Target, conserved oligomeric Golgi complex subunit 4-like isoform X1 from Periplaneta americana: MVSVRTDCTSVTNSFSLLHEAATQLGAVVTQKFDEAVRAEELASVERFFKIFPLLGMQDEGLIKFSLYLCSKLQETAHQNLLVALETNPSNKRASVIYADTLTLLFEGIARISEIHQPLVETYYGNGRKATYCGII

Starting design, an 84-residue minibinder: MSEEERERLVRGFVRELRSRSGTPREDARALSAFPRRIAEEDDERGSLALFAYRLLAEFLRRNWPFNRSSSAVRAFLRLVSALR

The site is mostly helical. Binder helices 2 and 3 cover target L102, F106 and I109, the following loop reaches target L62, F65 and V120, and helix 4 lies along target C70. Target R93, D100 and E114 form salt bridges with the binder.

All structures and binding outcomes here are computed rather than measured. Each mutant alters the best binder so far, called the working design.

## Mutant 1: L31I

If the binder carries L31I, does binding get stronger?

Prediction: Yes, it gets stronger. In helix 2, L31 has no steady target contact, whereas isoleucine packs against target F106. Branching nearer the backbone may bring it within reach of the ring. L31I is carried forward.

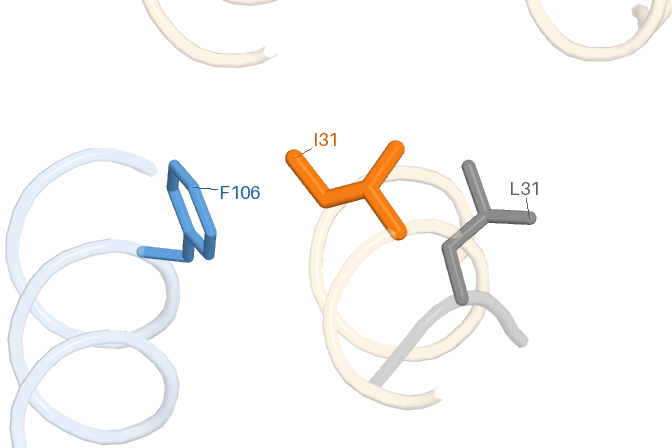
L31I beside target F106, with the old side chain gray, the new one orange and the target blue. These views use one predicted model apiece and draw its polar contacts as dashes; the discussion ignores those that don't recur across predictions.

## Mutant 2: A28Y

How does A28Y rank against the working design?

Prediction: Below it. Alanine in helix 2 rests against target F106. Tyrosine also reaches target T103 and E107, but binder S32 loses its packing against T103, suggesting that the ring crowds the helix. Alanine stays.

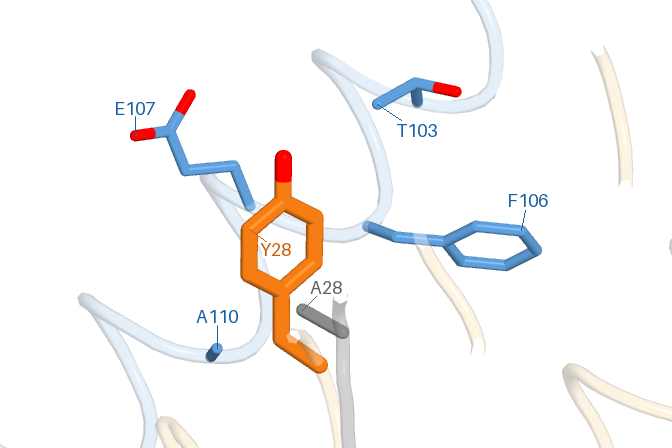
A28Y with target T103, F106 and E107.

## Mutant 3: F66N

What's the verdict on F66N?

Prediction: Strongly unfavourable. This loop phenylalanine nestles among target F49, L62, F65, S66, L69 and V120. With asparagine, the binder cannot be placed reliably, probably because a small polar amide cannot fill this greasy pocket. Phenylalanine stays.

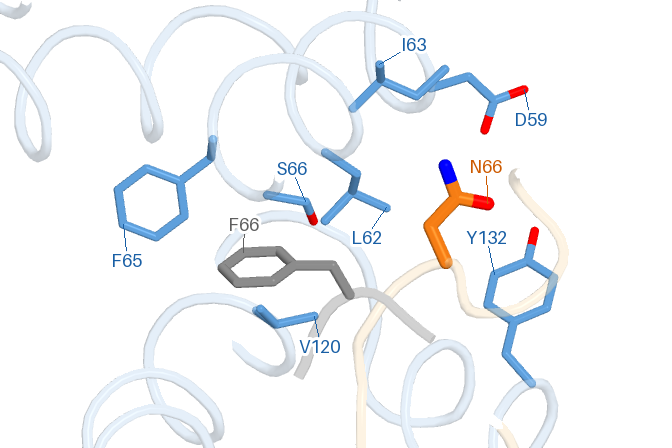
F66N with target L62, F65 and V120.

## Mutant 4: P65N

True or false: P65N binds less well than the working design.

Prediction: True, far less well, so proline remains. It lies against target S113, H116 and Q117, while the mutant yields no dependable complex. Proline's rigid ring may both supply packing and shape the binder's loop.

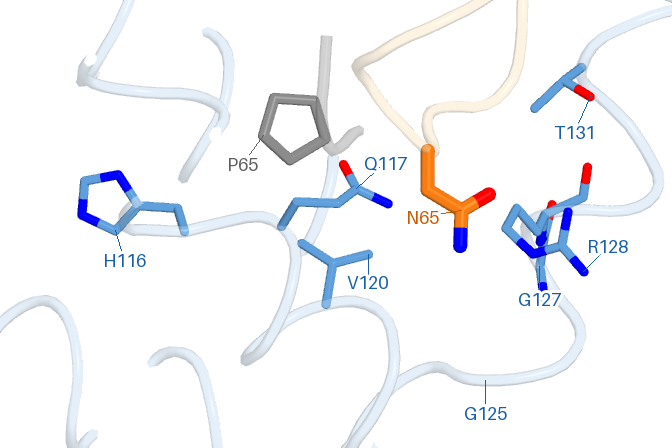
P65N with target H116, Q117 and V120.

## Mutant 5: R68I

Does R68I damage binding?

Prediction: It does, and it is dropped. The loop arginine packs against target L62, Y124 and G127 and hydrogen-bonds to the backbone of Y124 and G125. Isoleucine's side chain cannot donate such bonds. The binder shifts, and I68 pairs backbone to backbone with target Y132.

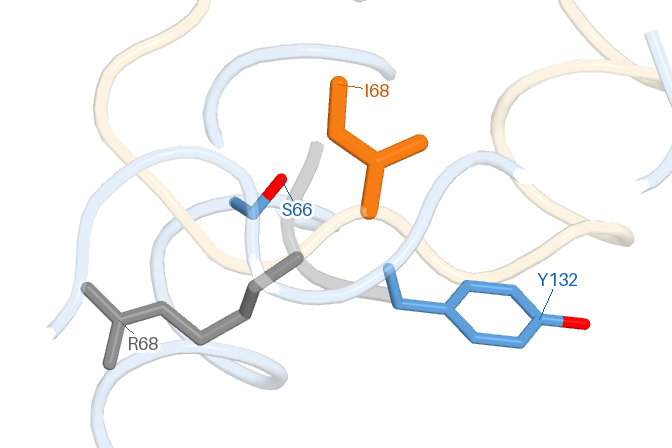
R68I with target S66 and Y132, the old binder overlaid on the new pose.

## Mutant 6: R45A

Would R45A strengthen binding?

Prediction: No, binding stays about the same. Both residues contact target Y98 from helix 3, so the long charged side chain seems dispensable. The working design is unchanged.

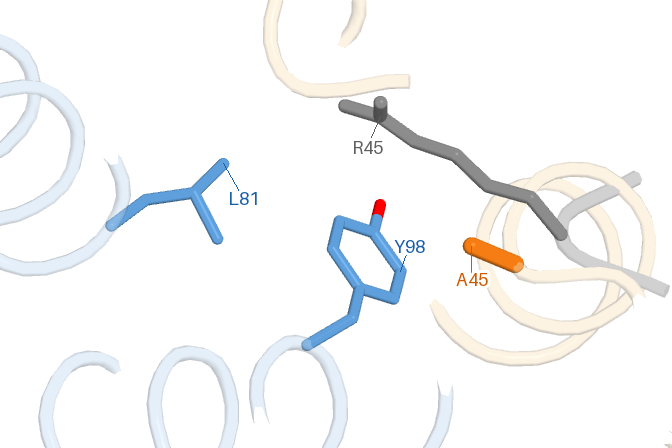
R45A with target L81 and Y98.

## Mutant 7: E40L, F66G, R74Y, A75Q

Where does this combination rank against the working design?

Prediction: Far below it, and it is discarded. Beforehand, binder E40 makes a backbone hydrogen bond to target R93, binder A75 touches target L67, and binder R74 has no steady partner. Afterwards, no reliable arrangement emerges. Emptying the pocket that binder F66 fills is a plausible cause, though not isolated here.

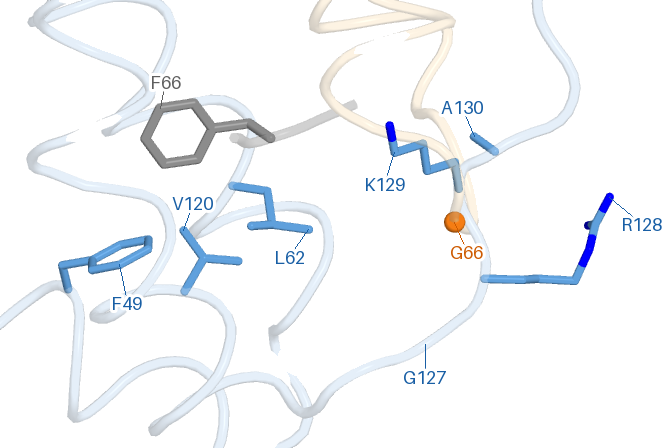
F66G overlaid on the earlier pose, with target F49, L62 and V120.

## Mutant 8: R62A

What's the verdict on R62A?

Prediction: Unfavourable, with weaker binding. This helix 3 position loses its backbone hydrogen bond to target K129, and the binder's loop loses bonds to target A130 and G125. Arginine may help position that loop, and it is retained.

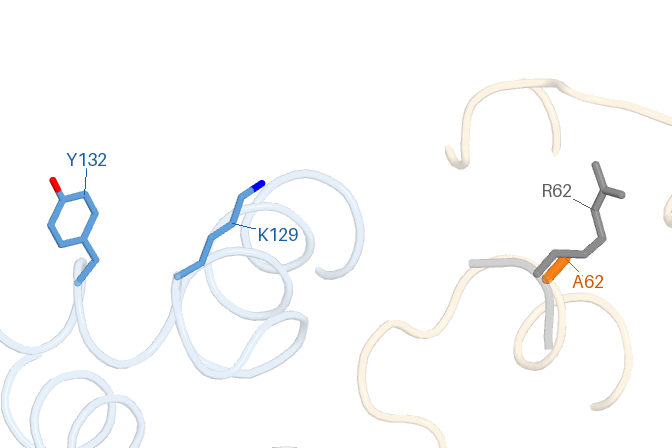
R62A with target K129 and Y132.

## Mutant 9: A28K

True or false: A28K weakens binding.

Prediction: True, severely. Alanine fits against target F106, but lysine leaves the binder's placement uncertain. Together with A28Y, this suggests little room for a large side chain. Alanine stays.

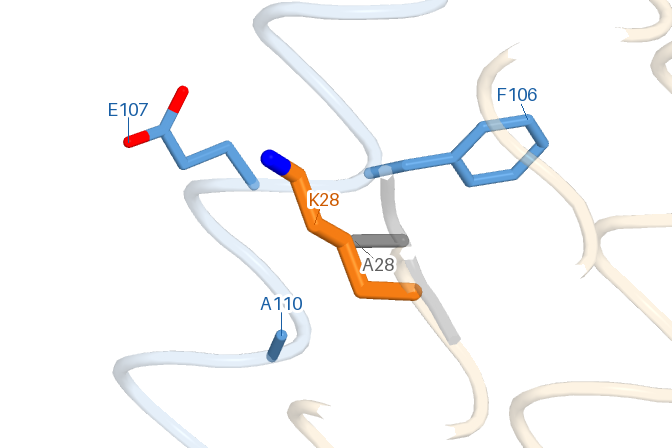
A28K with target F106, E107 and A110.

## Mutant 10: R36I, D43R, F59L, F66K

Do these mutations damage binding?

Prediction: They do, badly, and none is kept. They remove the binder's salt-bridge partners for target D100 and R93, shrink a side chain lying on target F106, I109 and A110, and offer the hydrophobic pocket a charge. No trustworthy complex results, and the blame cannot be apportioned.

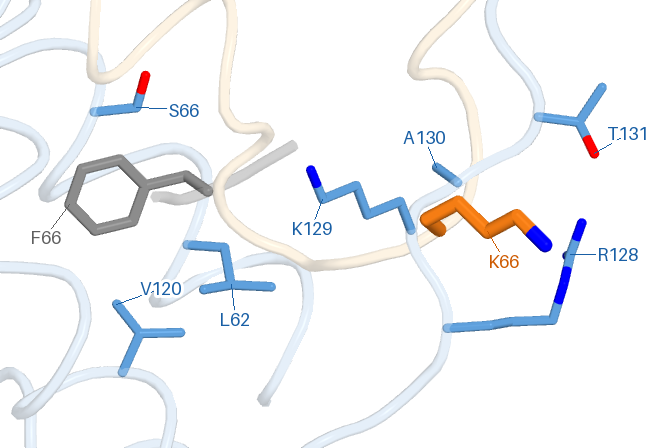
F66K overlaid on the earlier pose, with target L62, S66 and V120.

## Mutant 11: R25S, N63L, W64F, N67G

If the binder carries these mutations, does binding get stronger?

Prediction: No, it weakens, and the set is dropped. R25S trades a salt bridge with target E114 for hydrogen bonds. N63L swaps a backbone hydrogen bond to target S113 for packing against I109, W64F only grazes target L69 and I112, and N67G releases target K129 and A130. The binder also shifts, and no single mutation can be blamed.

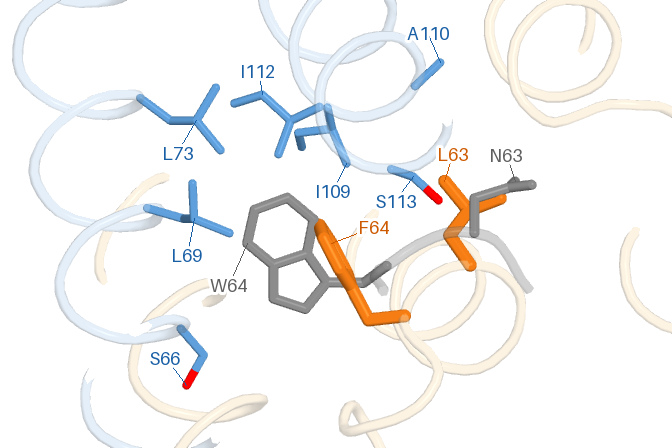
W64F and N63L with target L69, I109, I112 and S113.

## Mutant 12: F76L

How does F76L rank against the working design?

Prediction: Level with it, so it is not adopted. This helix 4 position keeps target C70 and exchanges target I109 for L73. An aromatic ring appears unnecessary for that packing.

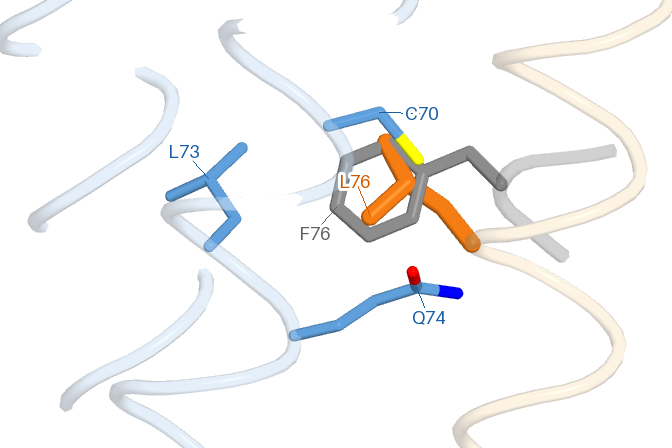
F76L with target C70 and L73, the old binder overlaid on the new pose.

## Mutant 13: D42E, F76Y, L79I, R84A

What's the verdict on this set?

Prediction: Favourable: binding improves, and all four are carried forward. Binder E42, in a loop, gains a backbone hydrogen bond to target S95. In helix 4, Y76 keeps target C70 but loses I109, while binder I79 adds target Q74. R84A gives up a faint contact with target Y98. The new contacts may help, but individual credit is unresolved.

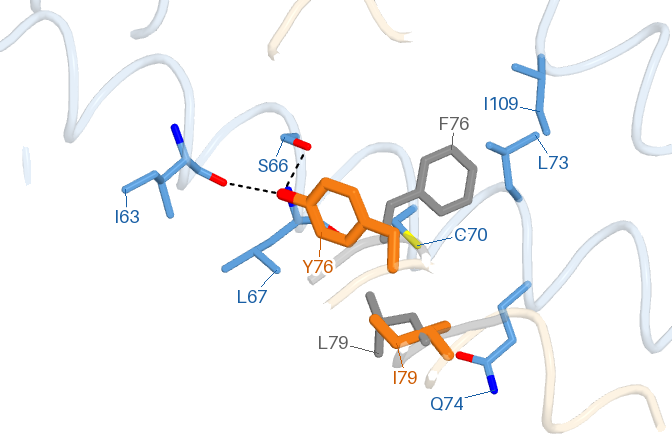
F76Y and L79I with target C70, Q74 and I109.

## Mutant 14: A82K

True or false: A82K binds less well than the working design.

Prediction: True, much less well, so alanine remains. Either residue merely brushes target Q74 from helix 4. Elsewhere, binder P35 and F59 lose target L102 and F106 respectively, but the local contacts do not explain the drop.

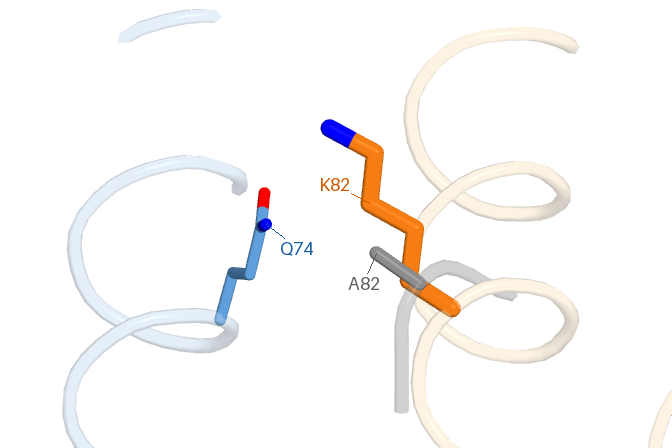
A82K beside target Q74.

## Mutant 15: R36N, A39S, P65H, N67L

Does this combination harm binding?

Prediction: It does, greatly, and it is rejected. Binder R36 and N67 have only light contacts beforehand, whereas A39 sits against target S95 and V96, and binder P65 against target I112, S113, H116 and Q117. The mutant has no reliable placement. Losing proline is a suspect, given P65N, but the others may contribute.

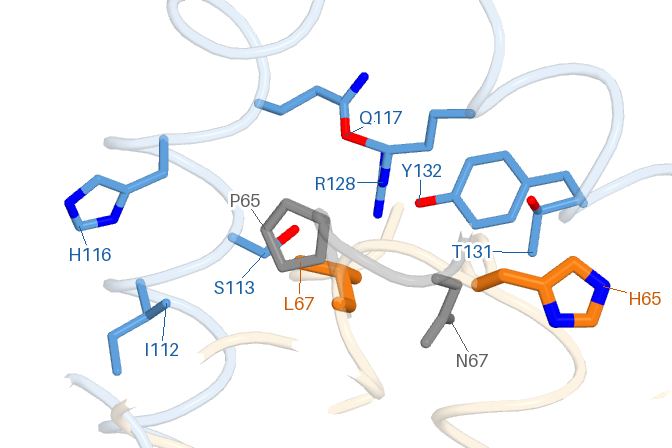
P65H and N67L overlaid on the earlier pose, with target H116, Q117 and T131.

## Mutant 16: I31N

Would I31N make binding stronger?

Prediction: No, far weaker. Both residues contact target F106, so contacts alone do not explain it. A polar amide probably pays a cost for shedding water beside that ring. Isoleucine stays.

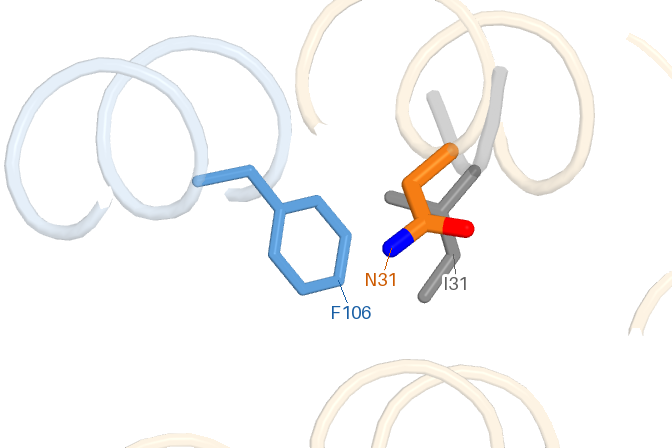
I31N beside target F106.

## Mutant 17: N63L

Where does N63L alone rank against the working design?

Prediction: Below it, so asparagine remains. The backbone hydrogen bond from helix 3 to target S113 disappears, and leucine only skims target I109 and S113. The binder shifts, suggesting that asparagine helps seat the end of this helix.

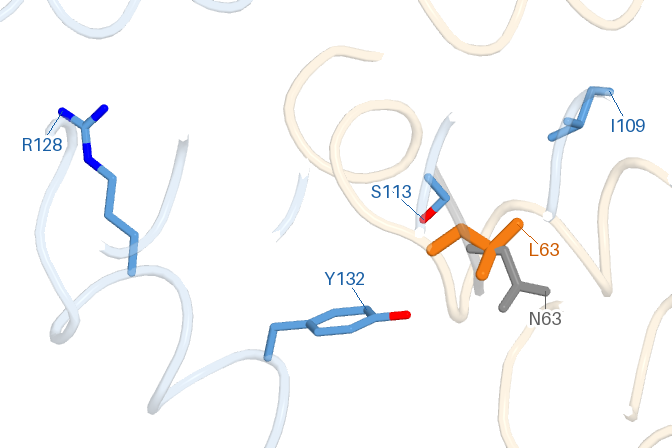
N63L with target I109 and S113.

## Mutant 18: R68N

What's the verdict on R68N?

Prediction: Very unfavourable. Arginine's packing on target L62 and G127 vanishes, as do its bonds to the backbone of target Y124 and G125. Since isoleucine also falls short, the position probably needs both reach and hydrogen-bond donors. Arginine stays.

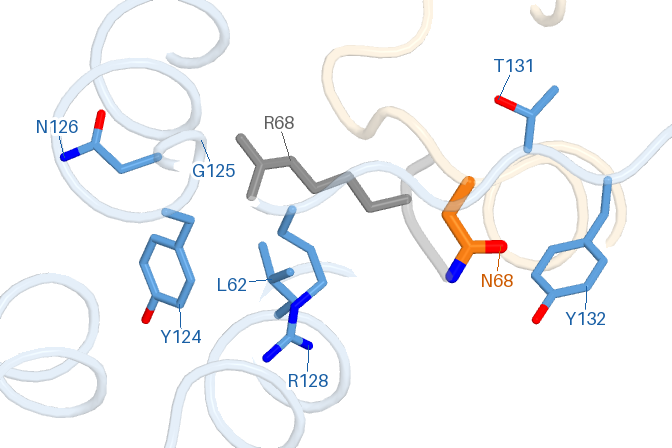
R68N with target L62, Y124 and G125.

## Mutant 19: W64F

True or false: W64F alone weakens binding.

Prediction: False; binding is far better, and the mutation is kept. The loop tryptophan hydrogen-bonds to target S66 and packs against S66, L69, L73, I109 and I112, whereas phenylalanine just grazes target S113 and Q117. Elsewhere, binder L56, A57 and F59 gain target I109, I136 and A110 respectively, though some other contacts go.

Removing the bulky indole may let helix 3 settle more closely. The same mutation appears in the weaker mutant 11, so a group's outcome can conceal a useful change.

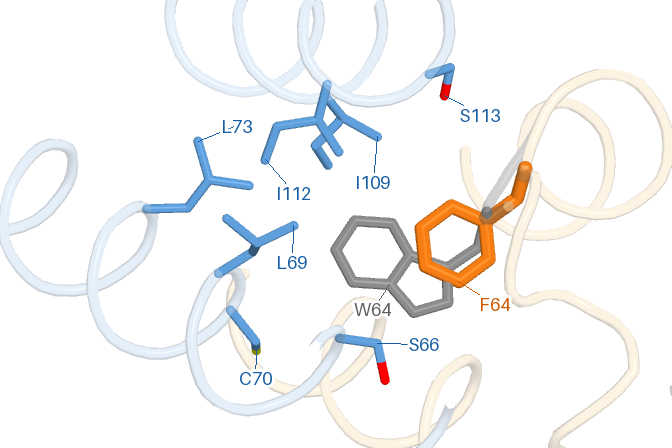
W64F with target S66, L69, I109 and S113.

## What the target wants

The best design carries L31I, D42E, W64F, F76Y, L79I and R84A, and is predicted to bind far better than the start, with a confidently modelled interface.

Final sequence: MSEEERERLVRGFVRELRSRSGTPREDARAISAFPRRIAEEEDERGSLALFAYRLLAEFLRRNFPFNRSSSAVRAYLRIVSALA

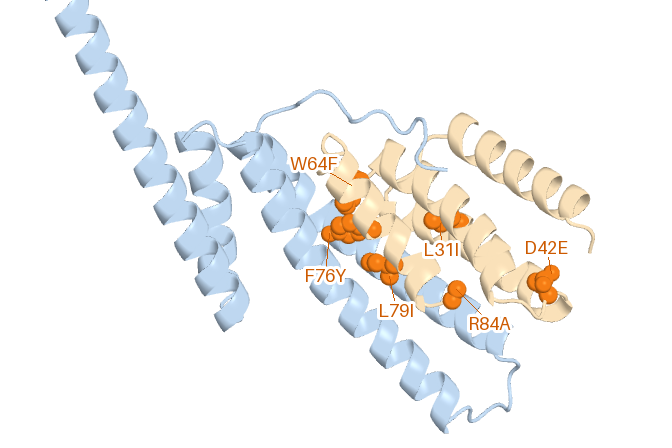
The final complex, with the target pale blue, the binder pale orange and side chains that differ from the start as orange spheres.

The predictions favor a binder loop with rigid P65, aromatic F66 in the hydrophobic pocket, and long R68 reaching the target's backbone. Binder R62 and N63 appear to support this loop, and phenylalanine is preferred to tryptophan at position 64. Beside target F106, they favor a small alanine at binder position 28 and a hydrophobic isoleucine at 31.

Along target C70, binder position 76 tolerates leucine or an aromatic ring, with Y76 and I79 belonging to a favourable set. Binder position 45 tolerates alanine. The changes to avoid in the binder are bulk at 28, asparagine at 31, 65 or 66, shorter side chains at 62 or 68, leucine at 63 and lysine at 82.